The target is a cation transporter from Desulforhabdus, possibly just one domain of it, and the binder is an antibody Fv.

Target sequence: MGSSTSTIIDDLMCLAPHTEIAHHIPGRVRIKVLPSGYEMALDMDTDELIRCIPGITRIKVNPASRSLVIEYDQERLPYELWEKLRYLKGKPELEMEIRSRLQNVCA

Starting design: VH: QVQLKQSGPGLVAPSQSLSITCTVSGFSRTSYPVSWVRQPPGKGLEWLGVIFRNGSTHYNSALKSRLTISKDNSKSQVFLKMNSLQSEDTARYYCASGVSRNKGMSYWGQGTSVTVSA VL: DVLMTQSPLSLPVSLGDQASISCRSSQSLLSFLGINLLEWYLQKPGQSPKLLIYKASNLASGVPNRFSGSGSGTDFTLKISRVEAEDLGVYYCFQGVEPPFTFGGGTKLEIK

The predicted pose of the binder on its target:
Amino acid sequence: MGSSTSTIIDDLMCLAPHTEIAHHIPGRVRIKVLPSGYEMALDMDTDELIRCIPGITRIKVNPASRSLVIEYDQERLPYELWEKLRYLKGKPELEMEIRSRLQNVCA
Amino acid sequence: QVQLKQSGPGLVAPSQSLSITCTVSGFSRTSYPVSWVRQPPGKGLEWLGVIFRNGSTHYNSALKSRLTISKDNSKSQVFLKMNSLQSEDTARYYCASGVSRNKGMSYWGQGTSVTVSA
Amino acid sequence: DVLMTQSPLSLPVSLGDQASISCRSSQSLLSFLGINLLEWYLQKPGQSPKLLIYKASNLASGVPNRFSGSGSGTDFTLKISRVEAEDLGVYYCFQGVEPPFTFGGGTKLEIK
């Protein structure tokens, strides 16, 4: 076990302000990457991201719309956690809360 | 500016292991990903594997059972280990890094010439 | 694995000629952001490879504008508008979309 969990959480938190939730129902979210996040998102290892976040059950990539459709287990990754990411840009104090919750999920 | 310097043995006996260290001056978040590439004499480039900043790795499909790539961020080092070397593993071995994988491998080590003697 | 096929294997030229090198992939090199993760490298004799082009068409730092890259999806081309002696060597395409990442087999640019 390396330090990859904290590095993955850092990468997600760095990327999150450069994303937009395009559609979200319980258990399924579509996330679009904004142009300001393209380089960072391209450096992300999506296969390892899937393996390292408990609760993510499927990821579908859509290159045409520059988006990911993520299916997830609500018991591990509650709907409201994803909704907090929607407001992260306007509420930076949420970063610490979200980091803490992701650390617990990945522990 | 990023510079990659390689160290490791030049001559390896059959069935032994190869270890090469890539030391990255100016090491930062943007030094990743780091790849290893080899080139047998008179032949083309063969990608061996990559390590990402989060520690995840991917390997050449034909070689993955014999390869390990690891890192030590505190020493600004990336390591290649390859087991069970045979004569066809004779090659020049390179480490390479860029600002990001989407901008290519902009920085290359000088290469380490490895000969596996019969 | 993504197969990268280059043609021609050898390209004899006279200095000042235009040169064109092809690279085809067995699957699309478009990332999830719709960006082609296709790179071109030049290896001169006795030297480490040098990045020429990334994202199919972007010149790397310090690369002269006589080099250009084009293509999308599975078909890509590197062009040199006027070959100079310093351009001689072996050219490789490389995909960074799908691990394991892969090089093409190389194209040797050489004097007739």

The site spans a helix near the N-terminus (Ser3 to Asp11), an acid-rich stretch of helices and loop (Tyr38 to Cys52), and strand residues such as Val33, Val61, Arg66 and Leu68. Binder residues carry the label VH or VL and are numbered sequentially along each chain, while unlabelled residues belong to the target. All structures and binding outcomes here are predictions, with no measured affinity behind them.

Round 1. What happens when the starting design receives VH S100Q and N102R in CDR-H3, along with VL I35T in CDR-L1?

Result: The combination is predicted to be strongly deleterious. In the starting design, VH Ser100 hydrogen-bonds to Asp43, VH Asn102 packs against Leu42, and VL Ile35 grazes Tyr38 and Leu42. The variant cannot be placed reliably on the target. Longer CDR-H3 side chains might crowd this surface, but no single substitution can be blamed.

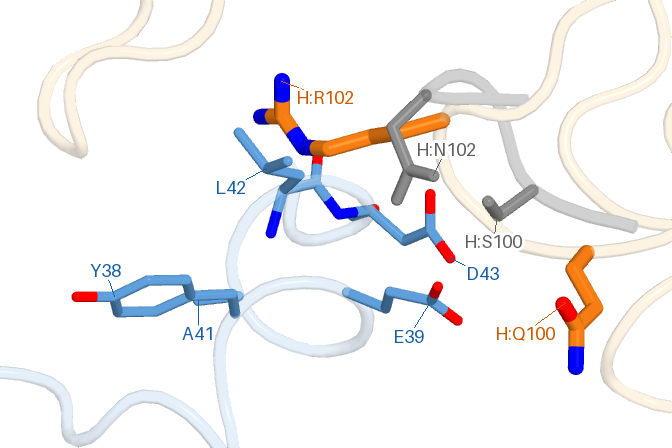
VH N102R and S100Q are overlaid on the earlier pose near Glu39, Leu42 and Asp43, with old side chains gray, new ones orange and target residues blue. The close-ups each come from a single predicted structure, whose polar contacts are dashed; a bond that most other predictions lack is treated as absent in the text.

Round 2. How does the starting design fare with VH R53Y in CDR-H2, VH K103R in CDR-H3 and VL K55P in CDR-L2?

Result: These substitutions are predicted to be highly deleterious, and no dependable pose emerges. Tyrosine cannot reproduce the salt bridge from VH Arg53 to Asp11. VH K103R keeps the charge that pairs with Glu39, while proline removes a nearby lysine and may distort CDR-L2. Their effects cannot be separated.

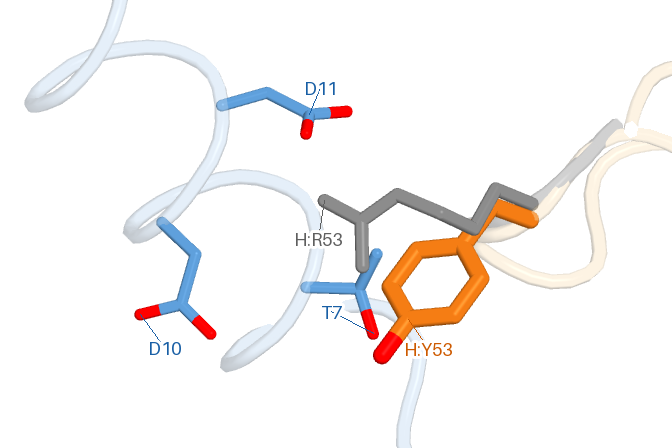
VH R53Y is overlaid on the earlier pose beside Thr7, Asp10 and Asp11.

Round 3. What does VL S31A, which removes a hydroxyl from CDR-L1, do on its own?

Result: It is predicted to be strongly deleterious, leaving the binding mode uncertain. VL Ser31 only brushes Leu42 and Pro63, so its contacts do not explain so large an effect.

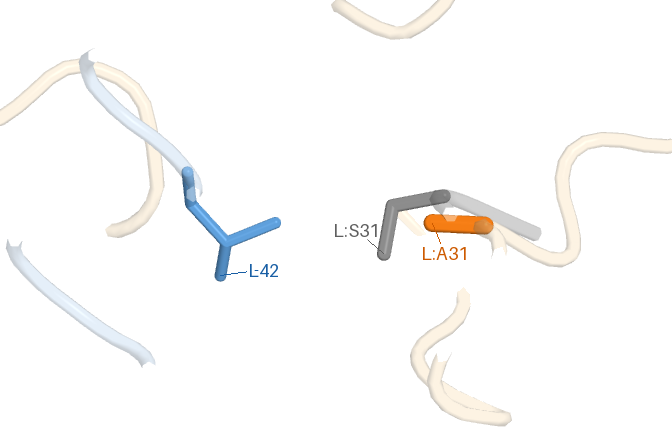
VL S31A is overlaid on the earlier pose next to Leu42.

Round 4. What follows from VH N54Y in CDR-H2, VH R101K in CDR-H3 and VL F32W in CDR-L1?

Result: Together they are predicted to be beneficial, and this becomes the best design so far. Where VH Asn54 hardly reached the target, tyrosine packs among Thr7, Ile8, Asp11, Met44 and Glu48. It hydrogen-bonds to Asp11 and makes backbone hydrogen bonds with Ser4, Glu48 and Arg51. A ring with a polar tip plausibly suits this mix of nonpolar and charged neighbours.

VH Lys101 keeps the backbone hydrogen bond to Asp43 and adds packing there. VL Trp32 retains Val61 and Leu68, gives up Ala41, and extends over Pro63, Arg66 and Ser67. Any of these substitutions could contribute to the gain.

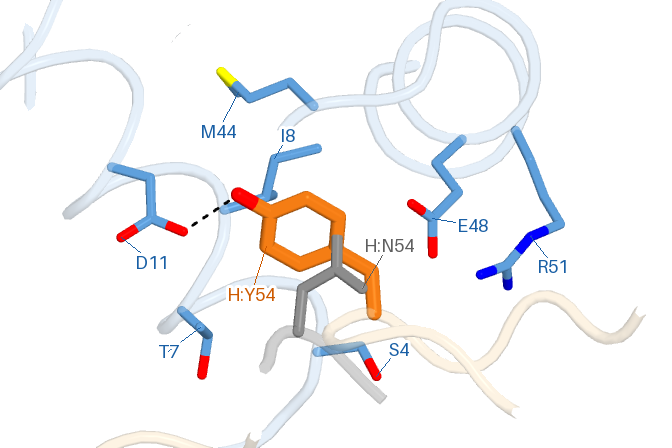
VH N54Y is shown among Ser4, Thr7, Ile8, Asp11, Met44, Glu48 and Arg51.

Round 5. What if the best design so far takes on acidic side chains, through VH Y54E and VL G34D in CDR-L1?

Result: The pair is predicted to be deleterious. VH Glu54 loses the tyrosine's contacts and lies close to the like-charged Asp47. The pose shifts, and VH Arg53 leaves Asp11 for Asp45. VL Asp34 gains packing on Tyr38 and a salt bridge with Arg66, which apparently do not make up for the losses.

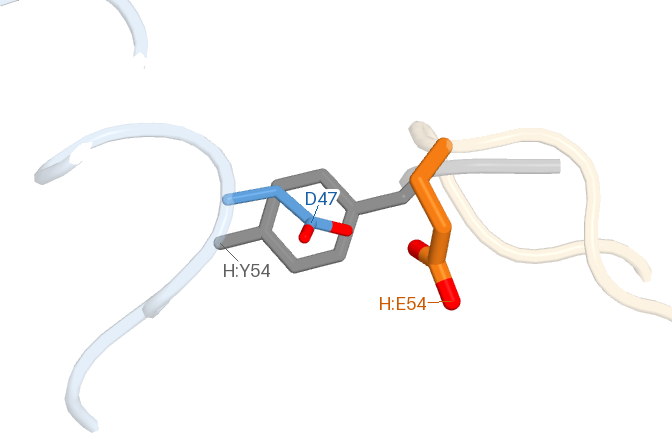
VH Y54E is shown near Asp47, with the earlier binder overlaid on the new pose.

Round 6. How do the adjacent CDR-H2 substitutions VH Y54N and G55Q perform?

Result: A strongly deleterious effect is predicted, with no trustworthy pose. Returning to asparagine removes the ring that packed against Thr7, Ile8 and Met44. Glutamine adds bulk where VH Gly55 sat just within reach of Ser4, Glu48 and Arg51. This round alone cannot tell which matters more.

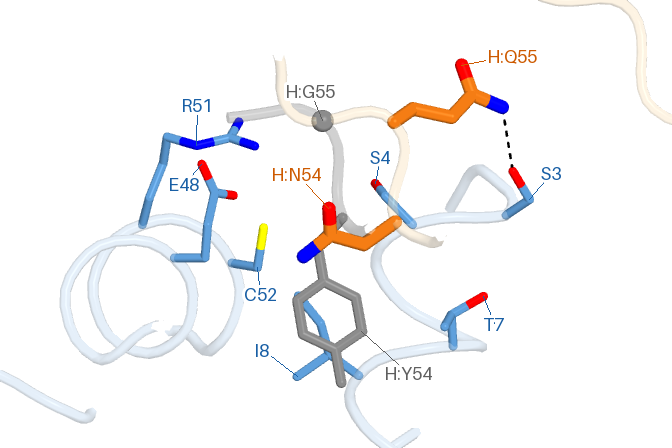
VH Y54N and G55Q are shown near Ser4, Thr7, Ile8, Glu48 and Arg51.

Round 7. What is the effect of VH Y54R alone?

Result: This substitution is predicted to be strongly deleterious, and the variant finds no reliable pose. Arginine might seem a match for Asp11 and Glu48, but the outcome suggests that its charge cannot replace the tyrosine's fit.

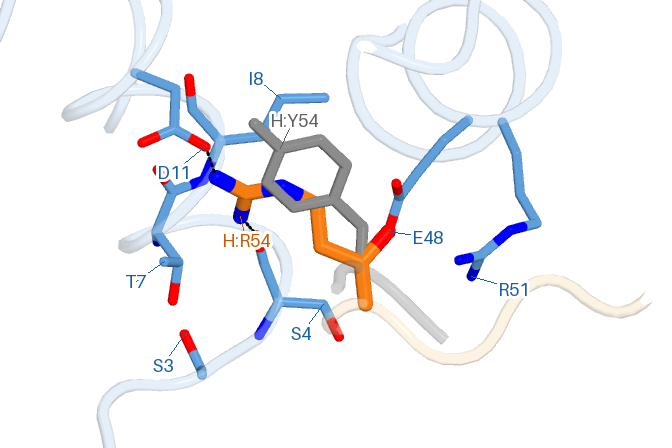
VH Y54R is shown near Thr7, Ile8, Asp11, Glu48 and Arg51.

Round 8. And how does VH G55Q behave by itself?

Result: It is predicted to be neutral and is not carried forward. The glutamine adds a hydrogen bond to Ser4 without a clear advantage. Its tolerance here points to the loss of VH Tyr54 as the likelier cause of the drop in round 6.

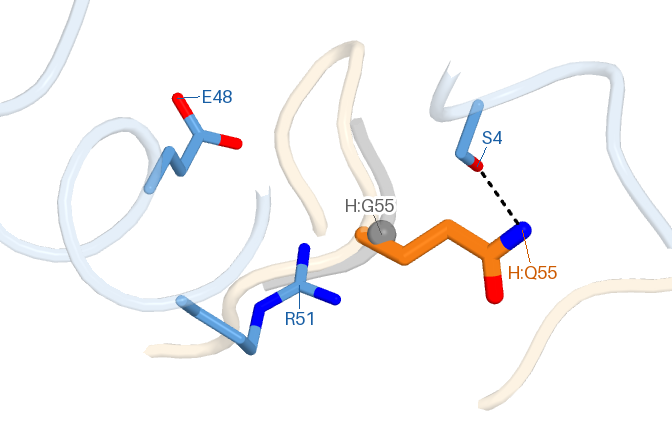
VH G55Q is shown beside Ser4, Glu48 and Arg51.

Round 9. What comes of exchanging a ring for a positive charge in CDR-H2, with VH F52R?

Result: The exchange is predicted to be beneficial and joins the best design so far. VH Phe52 simply packed against Glu48. Arginine keeps that contact, packs on Asp45, and forms salt bridges with Asp45 and Asp47. VH Lys101 also pairs with Asp45, though it stops packing on Asp43. Positive charge probably suits this acidic cluster better than a nonpolar ring does.

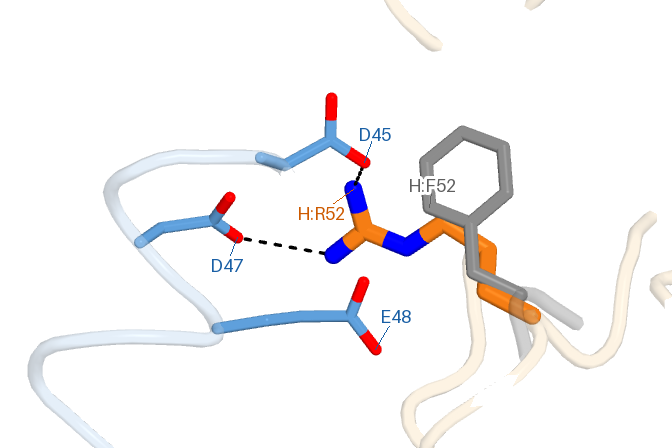
VH F52R is shown with Asp45, Asp47 and Glu48.

Round 10. Does it matter which basic residue sits there, as with VH R52K?

Result: The swap is predicted to be neutral, so arginine stays. Lysine still packs against Glu48, and its salt bridges go to Asp45 and Glu48 instead of Asp45 and Asp47. Charge on a long side chain seems to count for more than the exact partners.

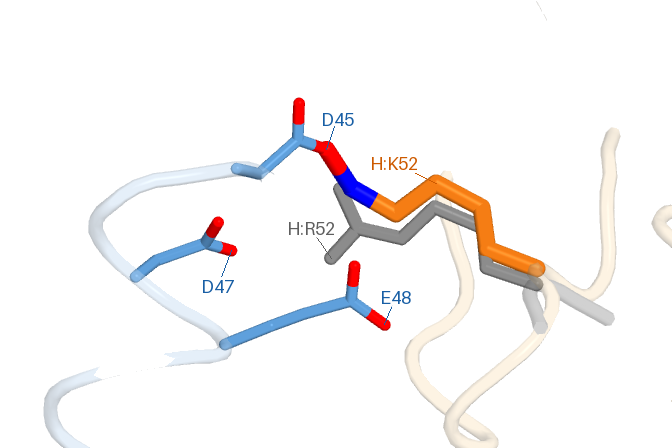
VH R52K is shown with Asp45, Asp47 and Glu48.

Round 11. What about VH R53L, one position further along?

Result: A neutral effect is predicted, and VH Arg53 is retained. Leucine gives up the packing on Thr7 and the salt bridge to Asp11, but packs on Met44 and makes a backbone hydrogen bond with Glu48. VH Tyr54 trades contacts with Ser4 and Thr7 for Leu49 and Cys52. The new contacts may offset those lost.

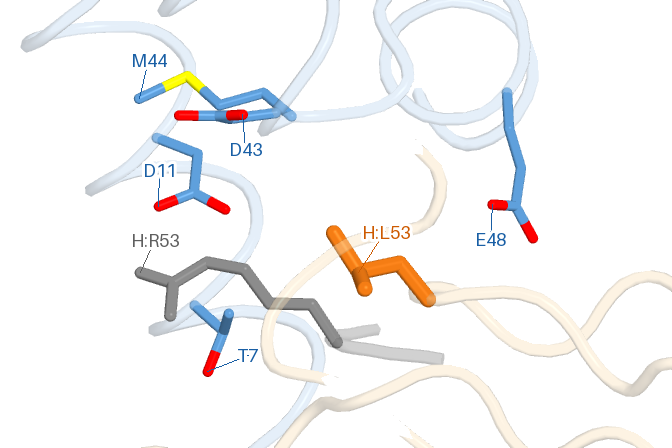
VH R53L is shown near Thr7, Asp11, Met44 and Glu48.

Round 12. How does the design respond to VH H58Y in CDR-H2 together with VL P99Y in CDR-L3?

Result: These substitutions are predicted to be beneficial, and both enter the best design so far. VH His58 scarcely met Asp47, and VL Pro99 had no lasting target contact. Now VH Tyr58 packs against Asp47 and hydrogen-bonds to it, while VL Tyr99 does the same with Asp45. VH Arg52 also gains a salt bridge to Asp43. Tyrosine offers reach and a hydroxyl donor for a carboxylate, which may explain the gain, though neither substitution is tested alone.

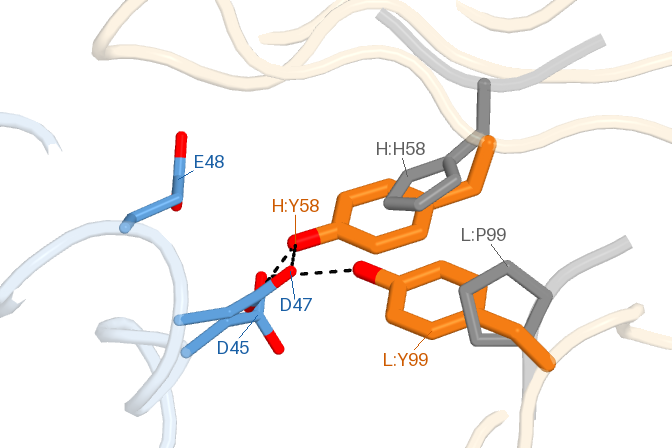
VH H58Y and VL P99Y are shown by Asp45, Asp47 and Glu48.

Round 13. What does VH Y54R do in this setting, paired with VH S56A in the same loop?

Result: The pairing is predicted to be highly deleterious. VH Arg54 does form salt bridges with Asp11 and Glu48, but it loses the tyrosine's packing on Thr7 and Met44. Alanine drops the hydrogen bonds from VH Ser56 to Glu48 and Arg51. Either loss may matter, and as in round 7, an attractive charge pairing is no guarantee of improvement.

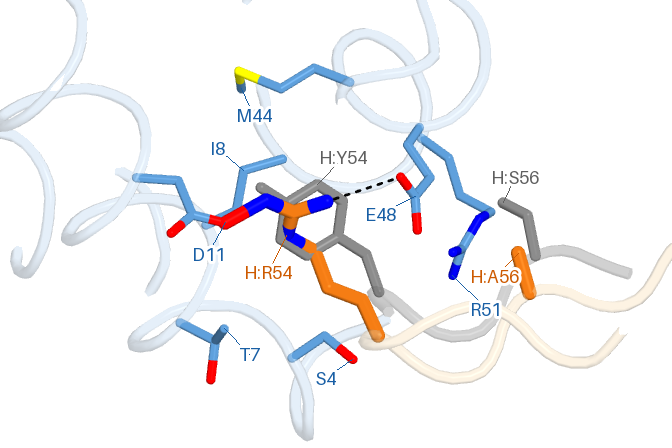
VH Y54R and S56A are shown near Thr7, Asp11, Met44, Glu48 and Arg51.

Round 14. What is the outcome of VH P33N in CDR-H1 with VH N102M in CDR-H3?

Result: The prediction is beneficial, making this the best design so far. VH Met102 gives up the asparagine's hydrogen bond to the Glu39 backbone, but keeps packing on Glu39 and adds Leu42, a natural partner for a flexible nonpolar side chain. VH Lys101 gains a hydrogen bond to the Leu42 backbone, while VH Lys103 loses its salt bridge to Glu39. VH position 33 has no stable target contact before or after, although an indirect contribution remains possible.

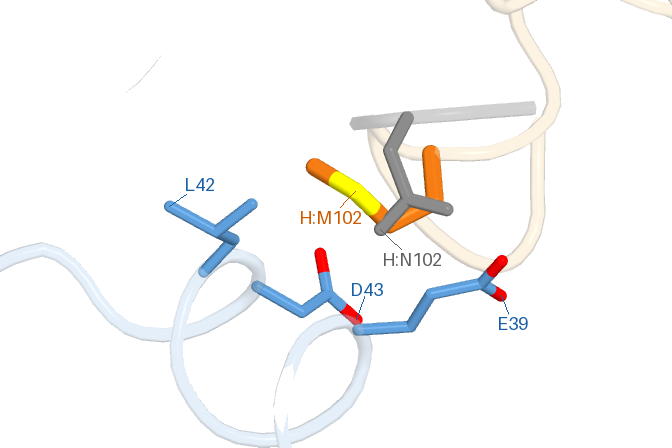
VH N102M is shown beside Glu39, Leu42 and Asp43.

Round 15. How does VL G34M fare in CDR-L1?

Result: It is predicted to be neutral and is not adopted. Methionine packs on Arg66, which glycine only skimmed, but VL Trp32 loses its backbone hydrogen bond with that residue. The effects may cancel.

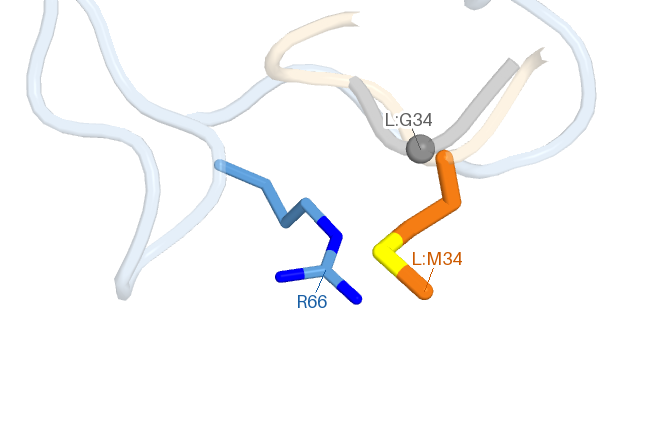
VL G34M is shown next to Arg66.

Round 16. What happens when CDR-H2 receives VH R53T, Y54F and S56L at once?

Result: The set is predicted to be strongly deleterious. VH Thr53 loses hold of Thr7 and Asp11. VH Phe54, lacking the hydroxyl, no longer hydrogen-bonds to Asp11 and packs only on Thr7. VH Leu56 packs on Glu48 and Arg51 but lacks the serine's hydrogen bond. Contacts with Asp43, Asp45 and Asp47 also fall away, suggesting that the loop's polar groups collectively support a wider network.

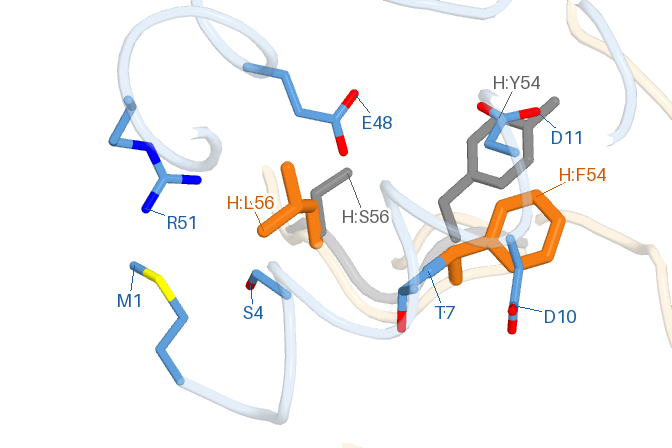
VH Y54F and S56L are shown near Thr7, Asp11, Glu48 and Arg51, with the earlier binder overlaid on the new pose.

Round 17. What results from combining VH Y54W with VL L33G in CDR-L1?

Result: This combination is predicted to be highly deleterious. Tryptophan preserves the tyrosine's packing and its hydrogen bond to Asp11, but not the backbone hydrogen bonds with Ser4 and Arg51. Glycine removes the packing of VL Leu33 against Val33, Tyr38, Leu42 and Arg66, and VL Trp32 picks up only part of it. Emptying this largely hydrophobic patch is a plausible cause, though the tryptophan substitution may share the blame.

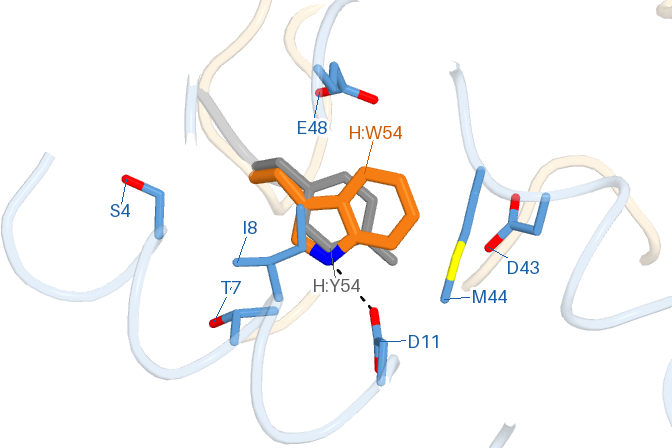
VH Y54W is shown among Ser4, Thr7, Ile8, Asp11, Met44 and Glu48.

Round 18. How do VL S31G and L33M perform together in CDR-L1?

Result: They are predicted to be deleterious. VL Met33 still packs on Val33, Tyr38 and Arg66 but loses Leu42, and VL Gly31 makes only a glancing contact with Leu42 where serine had come to pack on it. VL Leu37 gains contact with Leu42, apparently without compensating.

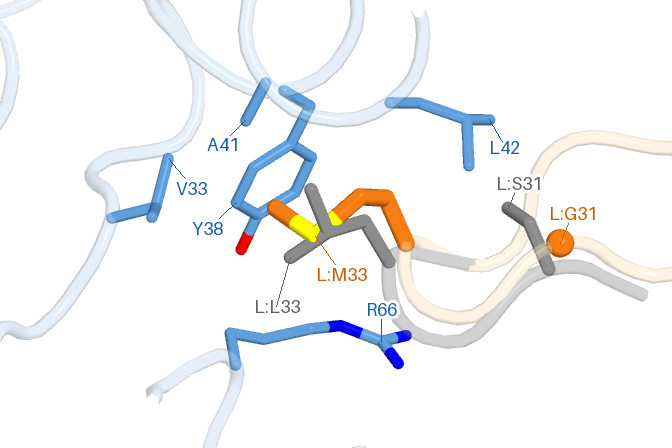
VL L33M and S31G are shown near Val33, Tyr38, Leu42 and Arg66.

The best design overall is the one from round 14. It carries VH P33N, F52R, N54Y, H58Y, R101K and N102M, with VL F32W and P99Y. It is predicted to be far better than the starting design, and its interface is modelled with confidence.

Final design: VH: QVQLKQSGPGLVAPSQSLSITCTVSGFSRTSYNVSWVRQPPGKGLEWLGVIRRYGSTYYNSALKSRLTISKDNSKSQVFLKMNSLQSEDTARYYCASGVSKMKGMSYWGQGTSVTVSA VL: DVLMTQSPLSLPVSLGDQASISCRSSQSLLSWLGINLLEWYLQKPGQSPKLLIYKASNLASGVPNRFSGSGSGTDFTLKISRVEAEDLGVYYCFQGVEYPFTFGGGTKLEIK

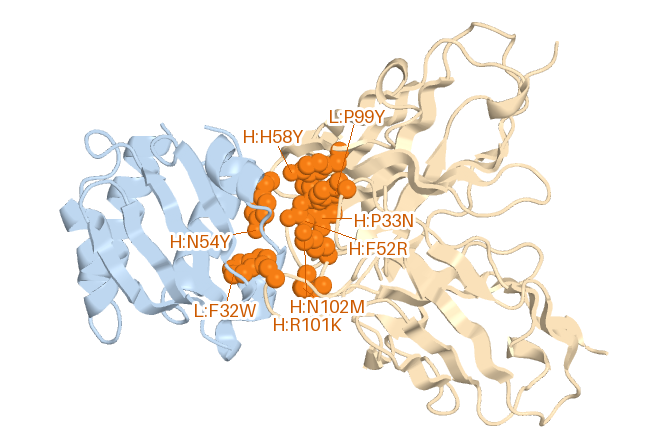
The final complex is shown with the target pale blue, the binder pale orange, and side chains that differ from the start as orange spheres.

Against this target, the predictions favor tyrosine at VH 54, packed among Thr7, Ile8 and Met44 and hydrogen-bonded to Asp11. Every variant that replaces it fares worse, although only arginine is tried alone. The acidic run of Asp43, Asp45, Asp47 and Glu48 favors positive charge and hydrogen-bond donors: arginine or lysine at VH 52, supported by VH Lys101, VH Ser56, VH Tyr58 and VL Tyr99. The surface around Val33, Tyr38, Leu42, Val61 and Leu68 favors substantial hydrophobic side chains, supplied by VL Trp32, VL Leu33 and VH Met102.

There is some latitude at VH 53, VH 55 and VL 34, where leucine, glutamine and methionine respectively are predicted to be neutral. The predictions argue against a charged residue at VH 54, against stripping several polar groups from CDR-H2, and against trimming VL Ser31 or VL Leu33.